# A nanobody against a MerR-type helix-turn-helix protein

The target is a small protein containing a MerR-type helix-turn-helix domain, a fold commonly associated with DNA binding.

Target sequence: MTLGREVEGVIWMTVREAAAFTGRRVDTIYSWERRGLLTDPRRDEHGRRIYRQQQIADVEFAVRERAKRILNRQAA

The binder is a nanobody, with three binding loops called CDR1, CDR2 and CDR3.

Starting sequence: QVQLQESGGGLVQAGGSLRLSCAASGGDMEFYAFGWFRQAPGKEREFVAASSEILGKTYYADSVRGRFTISRDNAKNTVYLEMNSLKPEDTAVYYCAAGISSYNLGRRASDYKFWGQGTQVTVSS

Here is the predicted structure of the unmutated complex.
Amino acid sequence: MTLGREVEGVIWMTVREAAAFTGRRVDTIYSWERRGLLTDPRRDEHGRRIYRQQQIADVEFAVRERAKRILNRQAA
Amino acid sequence: QVQLQESGGGLVQAGGSLRLSCAASGGDMEFYAFGWFRQAPGKEREFVAASSEILGKTYYADSVRGRFTISRDNAKNTVYLEMNSLKPEDTAVYYCAAGISSYNLGRRASDYKFWGQGTQVTVSS
């Protein structure tokens, strides 16, 4: 599976690729943009917004960790 | 986008105390870790302290451990740095910074995407 593209040793992903990479819906990735969780996009040769893979992974991790905290509180 | 504004800096005698505030707005604040950095004249910006509520972690530079305390008031979207037992070497411009809470987030300025304008702290001997 090849998601994203490498530029100078860094993997960049479109919104659709980020959705596939994280297993999230495209609308979820768009919501991250609106909420200020995804920033500093570049544009690819087709004008599509691309983000560093590491930024996508970091946001997904933060969302997952928050969800775990909510579930832990409810279990108590 | 996240916006940060520091306040509470000033002049204080050695041994004294000072509390810095960082008002945060924009974005979804609970997903951010907040950090304090400082820069003295002629020196590189250095890490002071950071906190991530999501990760339940706090970090301090060795030079301030036991003297400085970072805390957060989520109701006010404000991060604090309580500085006690101040020394002349603590003199610097103090910056508030924010970055997404990730397992890699730590002591490096490059881990933080949003920055305030800074507040001067001067500790006289």
């Amino acid at each position: 599976m090849t998601l994203g593209r490498e530029v100078e040793g860094v993997i960049w992903m479109t919104v659709r690729e980020a959705a596939a990479f994280t297993g999230r819906r495209v609308d979820t990735i768009y919501s991250w943009e609106r909420r200020g969780l995804l920033t500093d996009p570049r544009r690819d040769e087709h004008g599509r917004r691309i983000y560093r893979q590491q930024q996508i992974a970091d946001v997904e991790f933060a969302v997952r960790e928050r969800a775990k905290r909510i579930l832990n509180r409810q279990a108590a | 986008q996240v916006q940060l504004q520091e306040s509470g800096g000033g002049l204080v005698q050695a041994g004294g105390s000072l509390r810095l505030s960082c008002a945060a707005s924009g974005g979804d604040m609970e997903f951010y870790a907040f950090g304090w950095f400082r820069q003295a004249p002629g020196k590189e910006r250095e890490f002071v302290a950071a906190s991530s509520e999501i990760l339940g972690k706090t970090y301090y530079a060795d030079s301030v451990r036991g003297r400085f305390t970072i805390s957060r008031d989520n109701a006010k979207n404000t991060v604090y740095l309580e500085m006690n037992s101040l020394k002349p070497e603590d003199t610097a411009v103090y910056y508030c910074a924010a970055g997404i809470s990730s397992y890699n987030l730590g002591r490096r300025a490059s881990d933080y995407k949003f920055w305030g304008q800074g507040t001067q702290v001067t500790v006289s001997s």

The site on the target is a helical face running from Gln54 to Arg69, together with Arg35 and the loop that follows it. It mixes nonpolar residues (Leu37, Val59, Phe61, Ala62, Val63) with charged ones (Arg35, Asp58, Glu65, Arg66, Arg69).

All structures and binding effects here are computed, and none is measured. Each trial edits the best design so far and is compared with it. Residues are numbered sequentially along each chain, not by an antibody scheme.

## The loops over the target's Leu37 and its neighbors

Trial 1 changes tyrosine 32 to aspartate and isoleucine 100 to leucine. The binder's Tyr32, in CDR1, rests on the target's Leu37 and hydrogen bonds to the Gly36 backbone, while Ile100, in CDR3, lies against Leu37, Asp58 and Val59. With these edits, predicted binding goes down. The model cannot place the variant reliably. Both edits alter the cover over Leu37, and either could be responsible.

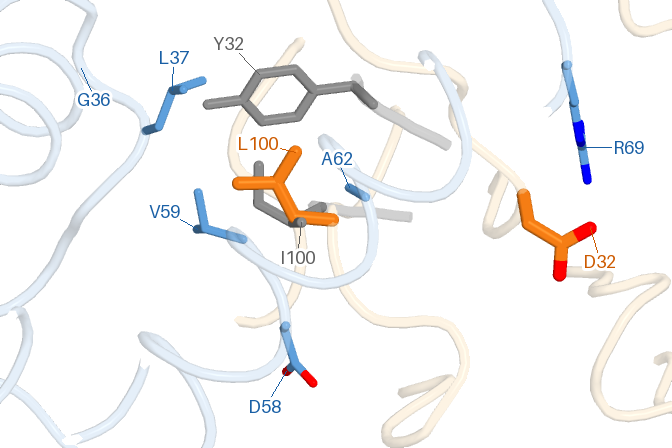
Tyrosine 32 to aspartate and isoleucine 100 to leucine near the target's Gly36, Leu37, Asp58 and Val59, with old side chains gray, new ones orange and target residues blue. Dashes in these pictures mark polar contacts in a single prediction; the text goes by what most predictions agree on, which may be fewer bonds.

Trial 2 changes phenylalanine 31 to threonine and serine 101 to alanine. Phe31 spreads across the target's Arg35, Leu37, Ala62, Val63 and Arg66; Ser101 only grazes Asp58, Phe61 and Ala62. When the pair is introduced, the modelled complex is weaker, and its arrangement is uncertain. Threonine may be too small and polar for the hydrophobic patch, though the alanine could also contribute.

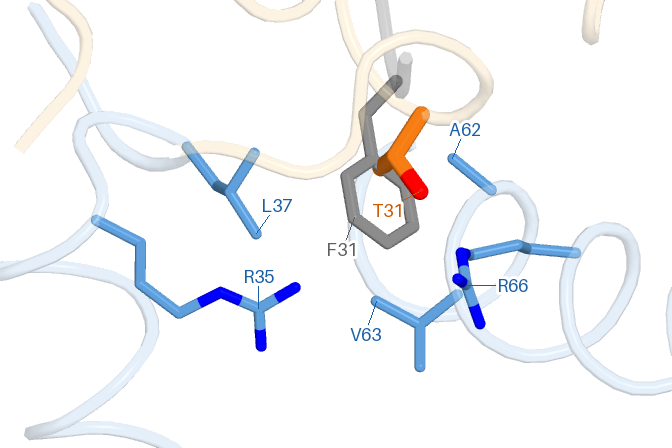
Phenylalanine 31 to threonine, with the target's Arg35, Leu37, Ala62, Val63 and Arg66.

Trial 3 changes glutamate 53 to tryptophan in CDR2, where the binder makes a backbone hydrogen bond with the target's Arg69. For predicted binding, the edit is a wash. Tryptophan keeps the bond and also leans on Arg69. A backbone bond can survive a change of side chain, which probably explains the tolerance.

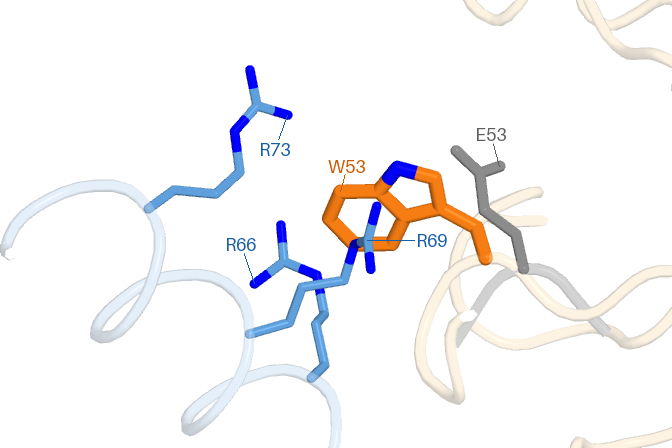
Glutamate 53 to tryptophan beside the target's Arg66, Arg69 and Arg73.

Trial 4 changes tyrosine 32 to glutamate and serine 101 to asparagine. The tyrosine meets the target's Gly36 and Leu37, and the serine lies lightly against the helix. The predicted consequence is weakened binding, with no dependable pose. A carboxylate is a poor partner for leucine, but the asparagine's share is unknown.

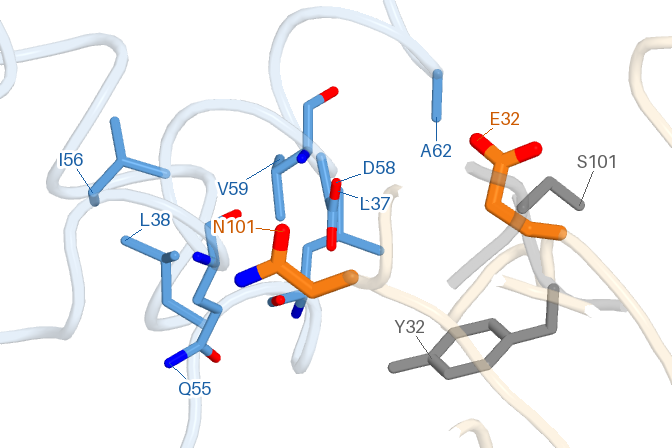
Tyrosine 32 to glutamate and serine 101 to asparagine, overlaid on the earlier design's pose near the target's Leu37, Asp58, Val59 and Ala62.

Trial 5 changes aspartate 28 to serine and phenylalanine 31 to leucine. Asp28, in CDR1, forms a salt bridge with the target's Arg35, and Phe31 covers the adjoining patch. With both edits, computed binding stays about where it is. Ser28 hydrogen bonds to Arg35, and Leu31 gives up that arginine but retains Leu37, Ala62, Val63 and Arg66. An aromatic ring therefore seems unnecessary at position 31.

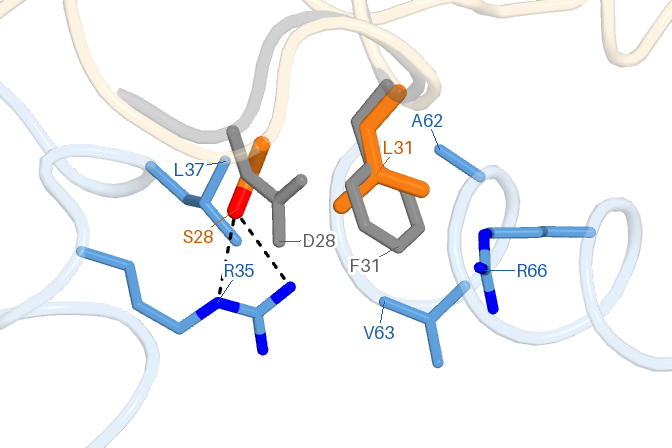
Aspartate 28 to serine and phenylalanine 31 to leucine, with the target's Arg35, Leu37, Val63 and Arg66.

Trial 6 changes aspartate 28 to tryptophan and leucine 55 to phenylalanine. Asp28 pairs with the target's Arg35, and Leu55, in CDR2, sits against Phe61. Once these edits are introduced, the predicted complex is weaker and has no clear geometry. Losing the polar partner for Arg35, or crowding at either position, may be the cause.

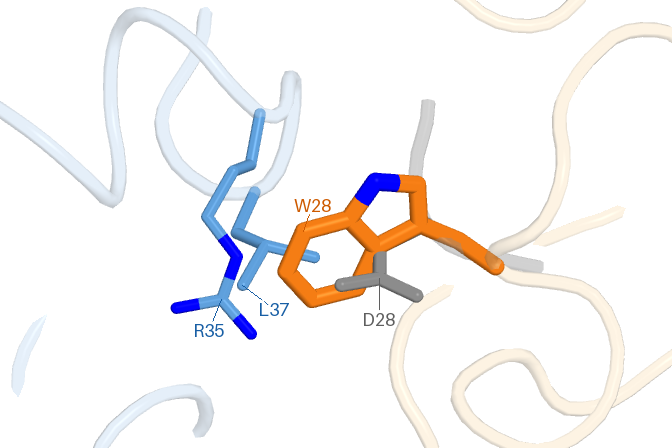
Aspartate 28 to tryptophan, superposed on the earlier design's pose beside the target's Arg35 and Leu37.

Trial 7 changes tyrosine 32 to histidine, replacing the ring that touches the target's Gly36 and Leu37. The edit is predicted to be a setback, and the binder's placement becomes doubtful. As a lone edit, it shows that this position matters. Histidine, like aspartate and glutamate, is smaller and more polar than tyrosine, and probably covers Leu37 less well.

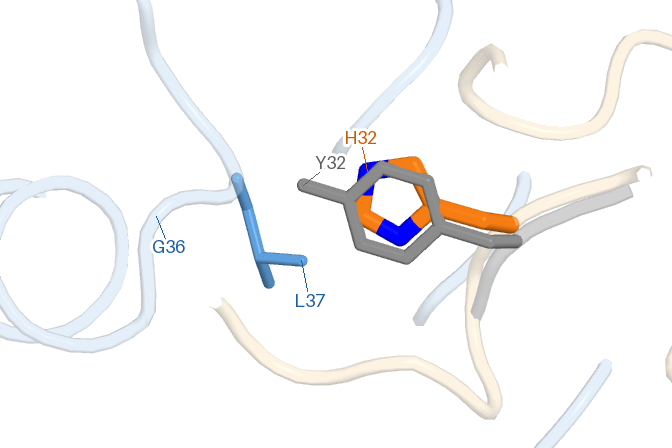
Tyrosine 32 to histidine next to the target's Gly36 and Leu37.

Trial 8 changes isoleucine 100 to threonine, at the contact with the target's Leu37, Asp58 and Val59. The computed consequence is weakened binding, without a trustworthy pose. Threonine keeps the branching but is shorter and carries a hydroxyl, so the site likely needs isoleucine's nonpolar bulk. The starting sequence remains the best design so far.

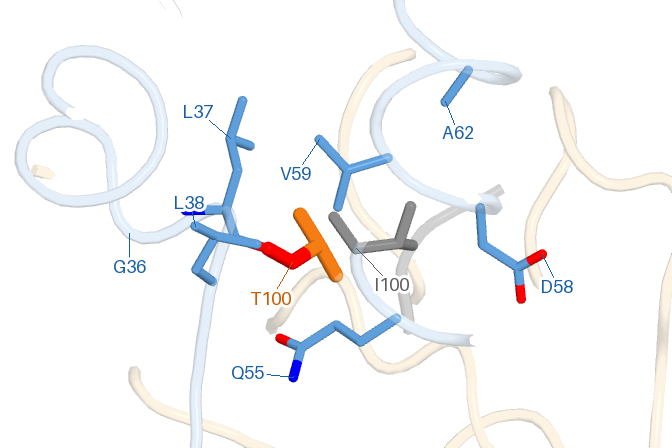
Isoleucine 100 to threonine among the target's Leu37, Asp58, Val59 and Ala62.

## CDR3 along the target's Asp58 and Phe61

Trial 9 changes tyrosine 103 to proline and asparagine 104 to arginine. Tyr103 rests on the target's Phe61, while Asn104 has no lasting contact. With these edits, predicted binding goes up, and both are carried forward. Pro103 still meets Phe61, and Arg104 lies along Gln54 and forms a salt bridge with Asp58, although the binder's Ile100 loses touch with Leu37. The new charge pair is a plausible cause, but proline may also help by stiffening the loop.

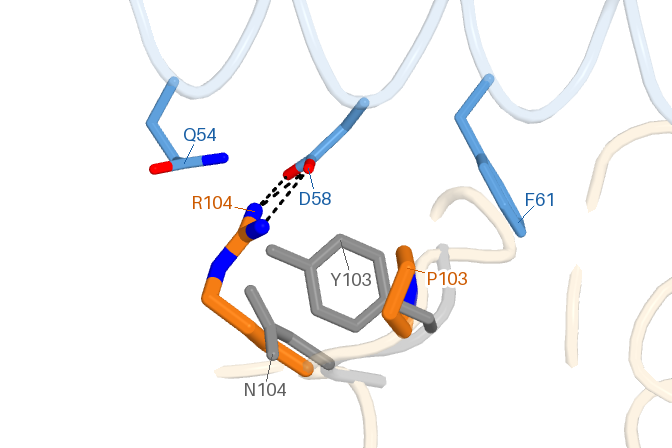
Tyrosine 103 to proline and asparagine 104 to arginine, with the target's Gln54, Asp58 and Phe61.

Trial 10 changes serine 101 to threonine, where the binder brushes the target's Asp58, Phe61 and Ala62. When this edit is introduced, the modelled complex is tighter, and the threonine is kept. It touches the same residues just as lightly, so the contacts do not explain the gain. Its branched side chain might steady the loop.

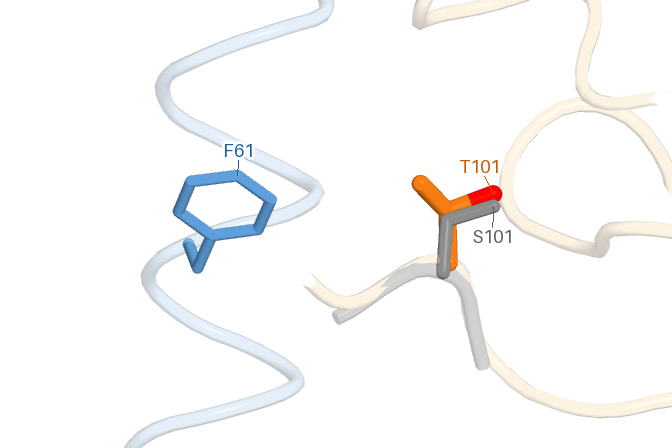
Serine 101 to threonine near the target's Phe61.

## CDR1 and CDR2 around the target's Ala62 and Arg66

Trial 11 changes phenylalanine 31 to leucine and glycine 56 to aspartate. Phe31 spans the target's patch from Arg35 to Arg66, and Gly56, in CDR2, just grazes Arg69. The pair is predicted to be an improvement and joins the best design so far. Leu31 again keeps all but the Arg35 contact, Asp56 finds no steady partner, and the binder's Ile54 now reaches Ala62. Closer seating or added negative charge near the arginines may help. Leu31 also appears in the neutral trial 5, so it cannot simply be given the credit.

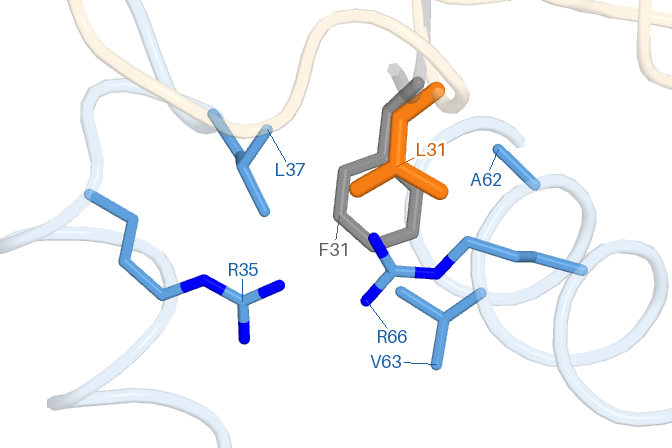
Phenylalanine 31 to leucine, facing the target's Arg35, Leu37, Ala62, Val63 and Arg66.

Trial 12 changes tyrosine 32 to proline and glutamate 53 to phenylalanine. The tyrosine sits at the target's Gly36 and Leu37, and the glutamate has its backbone bond with Arg69. The predicted consequence is greatly weakened binding, with the pose unresolved. Position 53 accepts tryptophan in trial 3, so suspicion falls on the proline, which removes the aromatic ring and may distort CDR1.

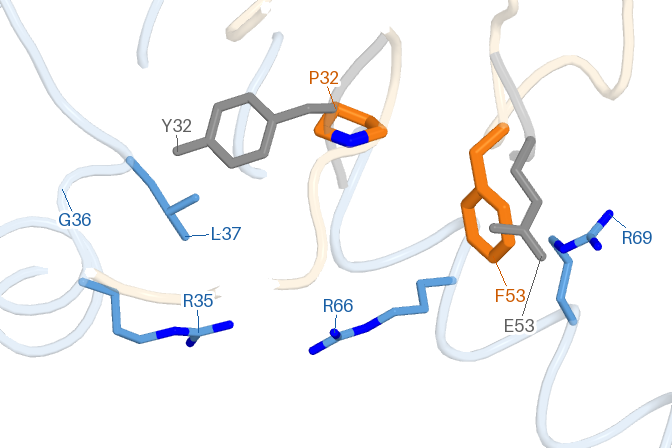
Tyrosine 32 to proline and glutamate 53 to phenylalanine, laid onto the earlier design's pose near the target's Gly36, Leu37 and Arg69.

Trial 13 changes glutamate 30 to aspartate and isoleucine 54 to leucine. At this stage Glu30, in CDR1, lies against the target's Arg66 without the salt bridge it has in the starting design, and Ile54 touches Ala62 and Glu65. With the two edits, computed binding goes up, and both are retained. Asp30 forms a salt bridge with Arg66, Leu54 adds Arg66 to its contacts, and the binder's Asp56 now pairs with Arg69. These small changes of shape seem to fit the arginines better, though their effects cannot be separated.

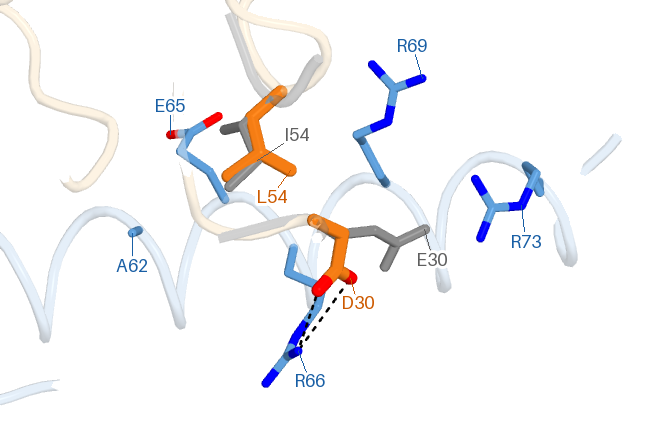
Glutamate 30 to aspartate and isoleucine 54 to leucine, with the target's Ala62, Glu65, Arg66 and Arg69.

## The charged rim and the nonpolar center

Trial 14 changes aspartate 28 to glutamate and alanine 109 to valine. Asp28 now bridges the target's Arg35 and Arg66 and touches Leu37; Ala109, in CDR3, has no steady contact. When these edits are introduced, the predicted complex is little different, and neither is kept. Glu28 holds both salt bridges but leaves Leu37, Val109 stays clear of the target, and the binder's Ile100 gains Ala62. The flexible arginines probably accommodate either acid.

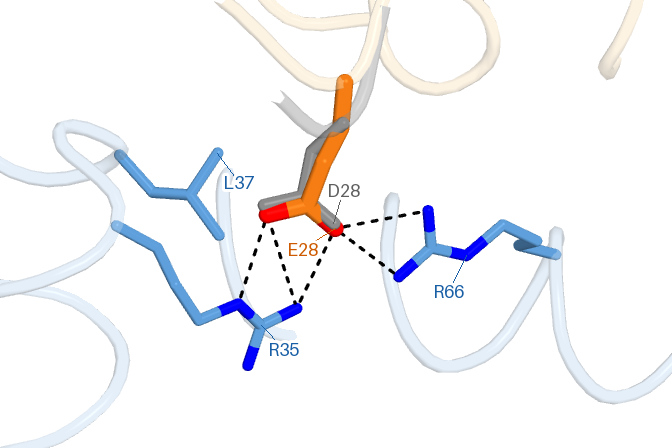
Aspartate 28 to glutamate beside the target's Arg35, Leu37 and Arg66.

Trial 15 changes alanine 109 to valine and lysine 113 to alanine. Ala109 makes no lasting contact, and Lys113 only skims the target's Asp40. In the prediction, the pair is a wash and is set aside. Val109 again finds no partner, Ala113 grazes Thr39, and the binder's Asp56 loses its bridge to Arg69. Both positions appear peripheral, and that bridge may contribute little.

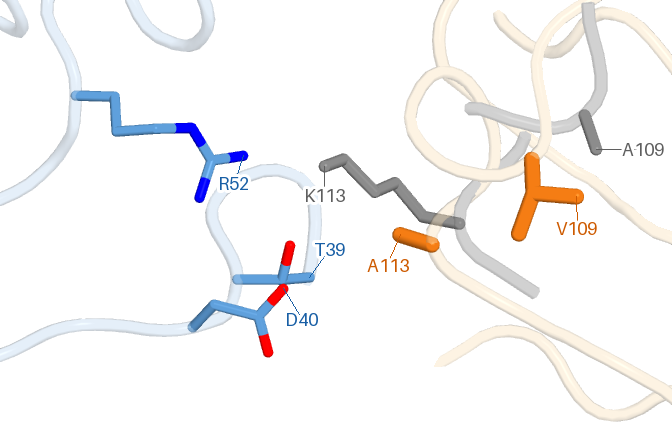
Alanine 109 to valine and lysine 113 to alanine, with the target's Thr39, Asp40 and Arg52.

Trial 16 changes leucine 54 to lysine and isoleucine 100 to leucine. Leu54 lies on the target's Ala62, Glu65 and Arg66, and Ile100 on Asp58 and Val59. The modelled consequence is much weaker binding. Lys54 settles against Arg69, bringing its positive charge close to both Arg66 and Arg69, and the bridge from the binder's Asp56 disappears. Leu100 trades Asp58 for Ala62. Repulsion is a likely cause, but Leu100 also appears in the weaker variant of trial 1 and may share the blame.

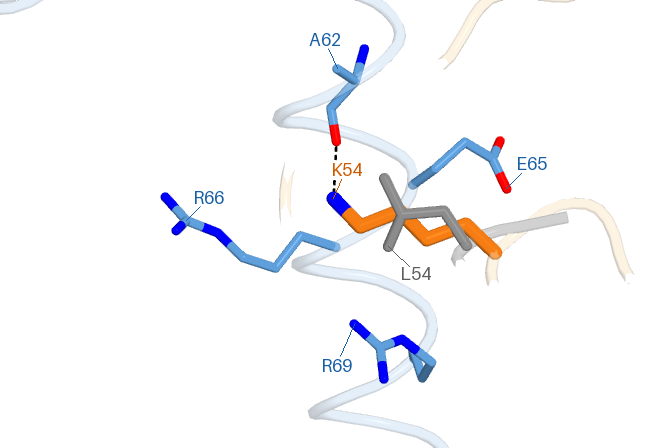
Leucine 54 to lysine among the target's Ala62, Glu65, Arg66 and Arg69.

Trial 17 changes aspartate 28 to glutamate and alanine 33 to threonine. Asp28 meets the target's Arg35, Arg66 and Leu37, while Ala33, in CDR1, has no regular partner. With these edits, expected binding stays about level, and neither is adopted. Glu28 again preserves both bridges, the binder's Ile100 picks up Ala62, and Thr33 makes no steady contact. The length of the acid seems to matter little here.

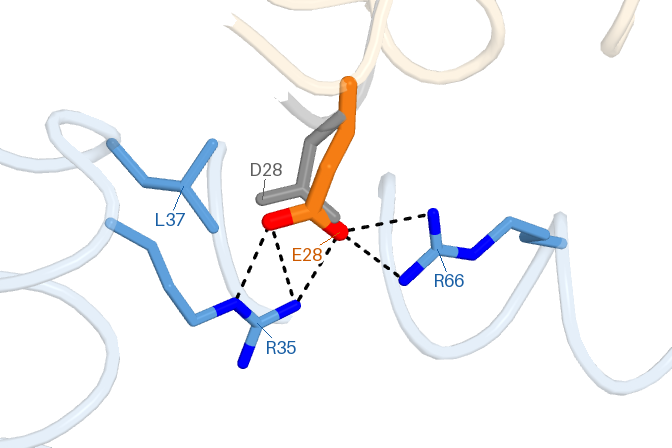
Aspartate 28 to glutamate, with the target's Arg35, Leu37 and Arg66.

Trial 18 changes leucine 31 to methionine and leucine 55 to serine. Leu31 covers the target's Leu37, Ala62, Val63 and Arg66, and Leu55 rests on Phe61 and Glu65. When the pair is introduced, the computed complex is far weaker. Met31 keeps the same partners, but Ser55 has no steady hold on the target, and the binder's Asp28 loses its bridge to Arg66. Lost packing on Phe61 is the likelier explanation, although methionine is not tested alone.

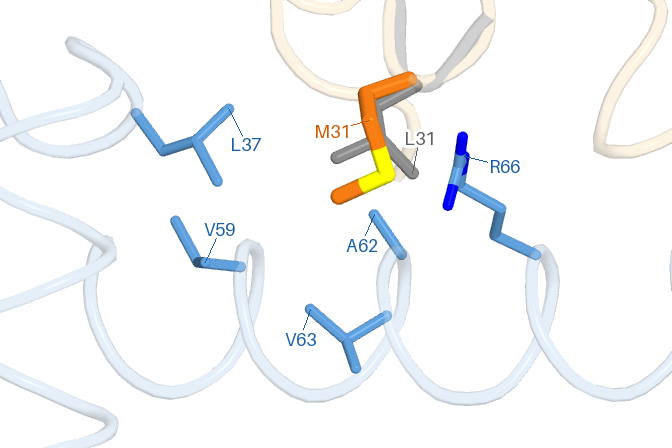
Leucine 31 to methionine against the target's Leu37, Ala62, Val63 and Arg66.

Trial 19 changes leucine 31 to arginine and threonine 101 to serine. Leu31 occupies the target's nonpolar patch, and Thr101 grazes Asp58, Phe61 and Ala62. The pair is predicted to be a major setback, and no convincing pose emerges. The serine undoes the favorable edit of trial 10, while the arginine probably adds a penalty by placing positive charge on a hydrophobic surface flanked by Arg35 and Arg66.

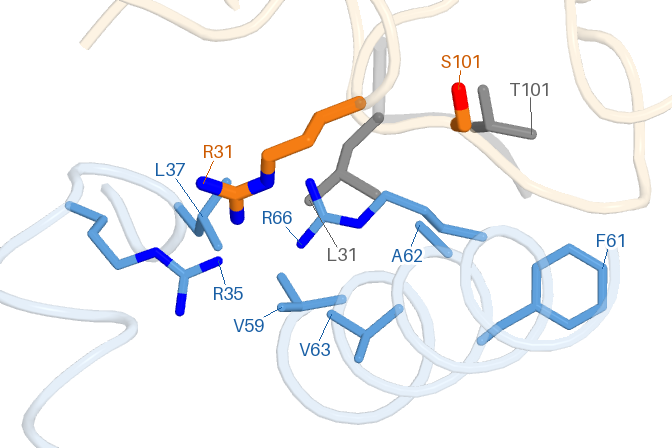
Leucine 31 to arginine and threonine 101 to serine, overlaid on the earlier design's pose near the target's Arg35, Leu37, Phe61 and Arg66.

## The whole interface

The best design overall comes from trial 13. It differs from the start by Asp30, Leu31, Leu54, Asp56, Thr101, Pro103 and Arg104. It is predicted to bind far better, and its interface is modelled with confidence.

Final sequence: QVQLQESGGGLVQAGGSLRLSCAASGGDMDLYAFGWFRQAPGKEREFVAASSELLDKTYYADSVRGRFTISRDNAKNTVYLEMNSLKPEDTAVYYCAAGITSPRLGRRASDYKFWGQGTQVTVSS

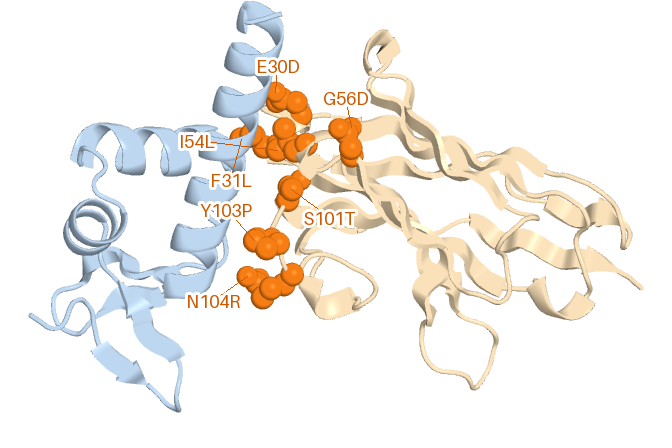
The whole final complex, with the target pale blue, the binder pale orange and the side chains that differ from the start as orange spheres.

The predictions favor a binder that covers the target's nonpolar center with well-fitted hydrophobic side chains. That means tyrosine 32 on Leu37, isoleucine 100 on Val59 and leucine 31 over Leu37, Ala62 and Val63. Leucine 54 lies by Ala62, with leucine 55 and proline 103 on Phe61. Threonine is preferred to serine at position 101.

Around this center, the predictions favor complementary charge: acids at binder positions 28 and 30 for the target's Arg35 and Arg66, and arginine 104 for Asp58. Aspartate 56 can pair with Arg69, though that bridge comes and goes. Binder positions 33, 53, 109 and 113 tolerate some change without apparent gain.

The clearest edits to avoid, each predicted to weaken binding on its own, are histidine at 32 and threonine at 100. Paired edits also argue against other replacements of Tyr32, small polar residues at 31 or 55, added bulk at 28 and 55 together, and positive charge at 31 or 54, close to the target's arginines.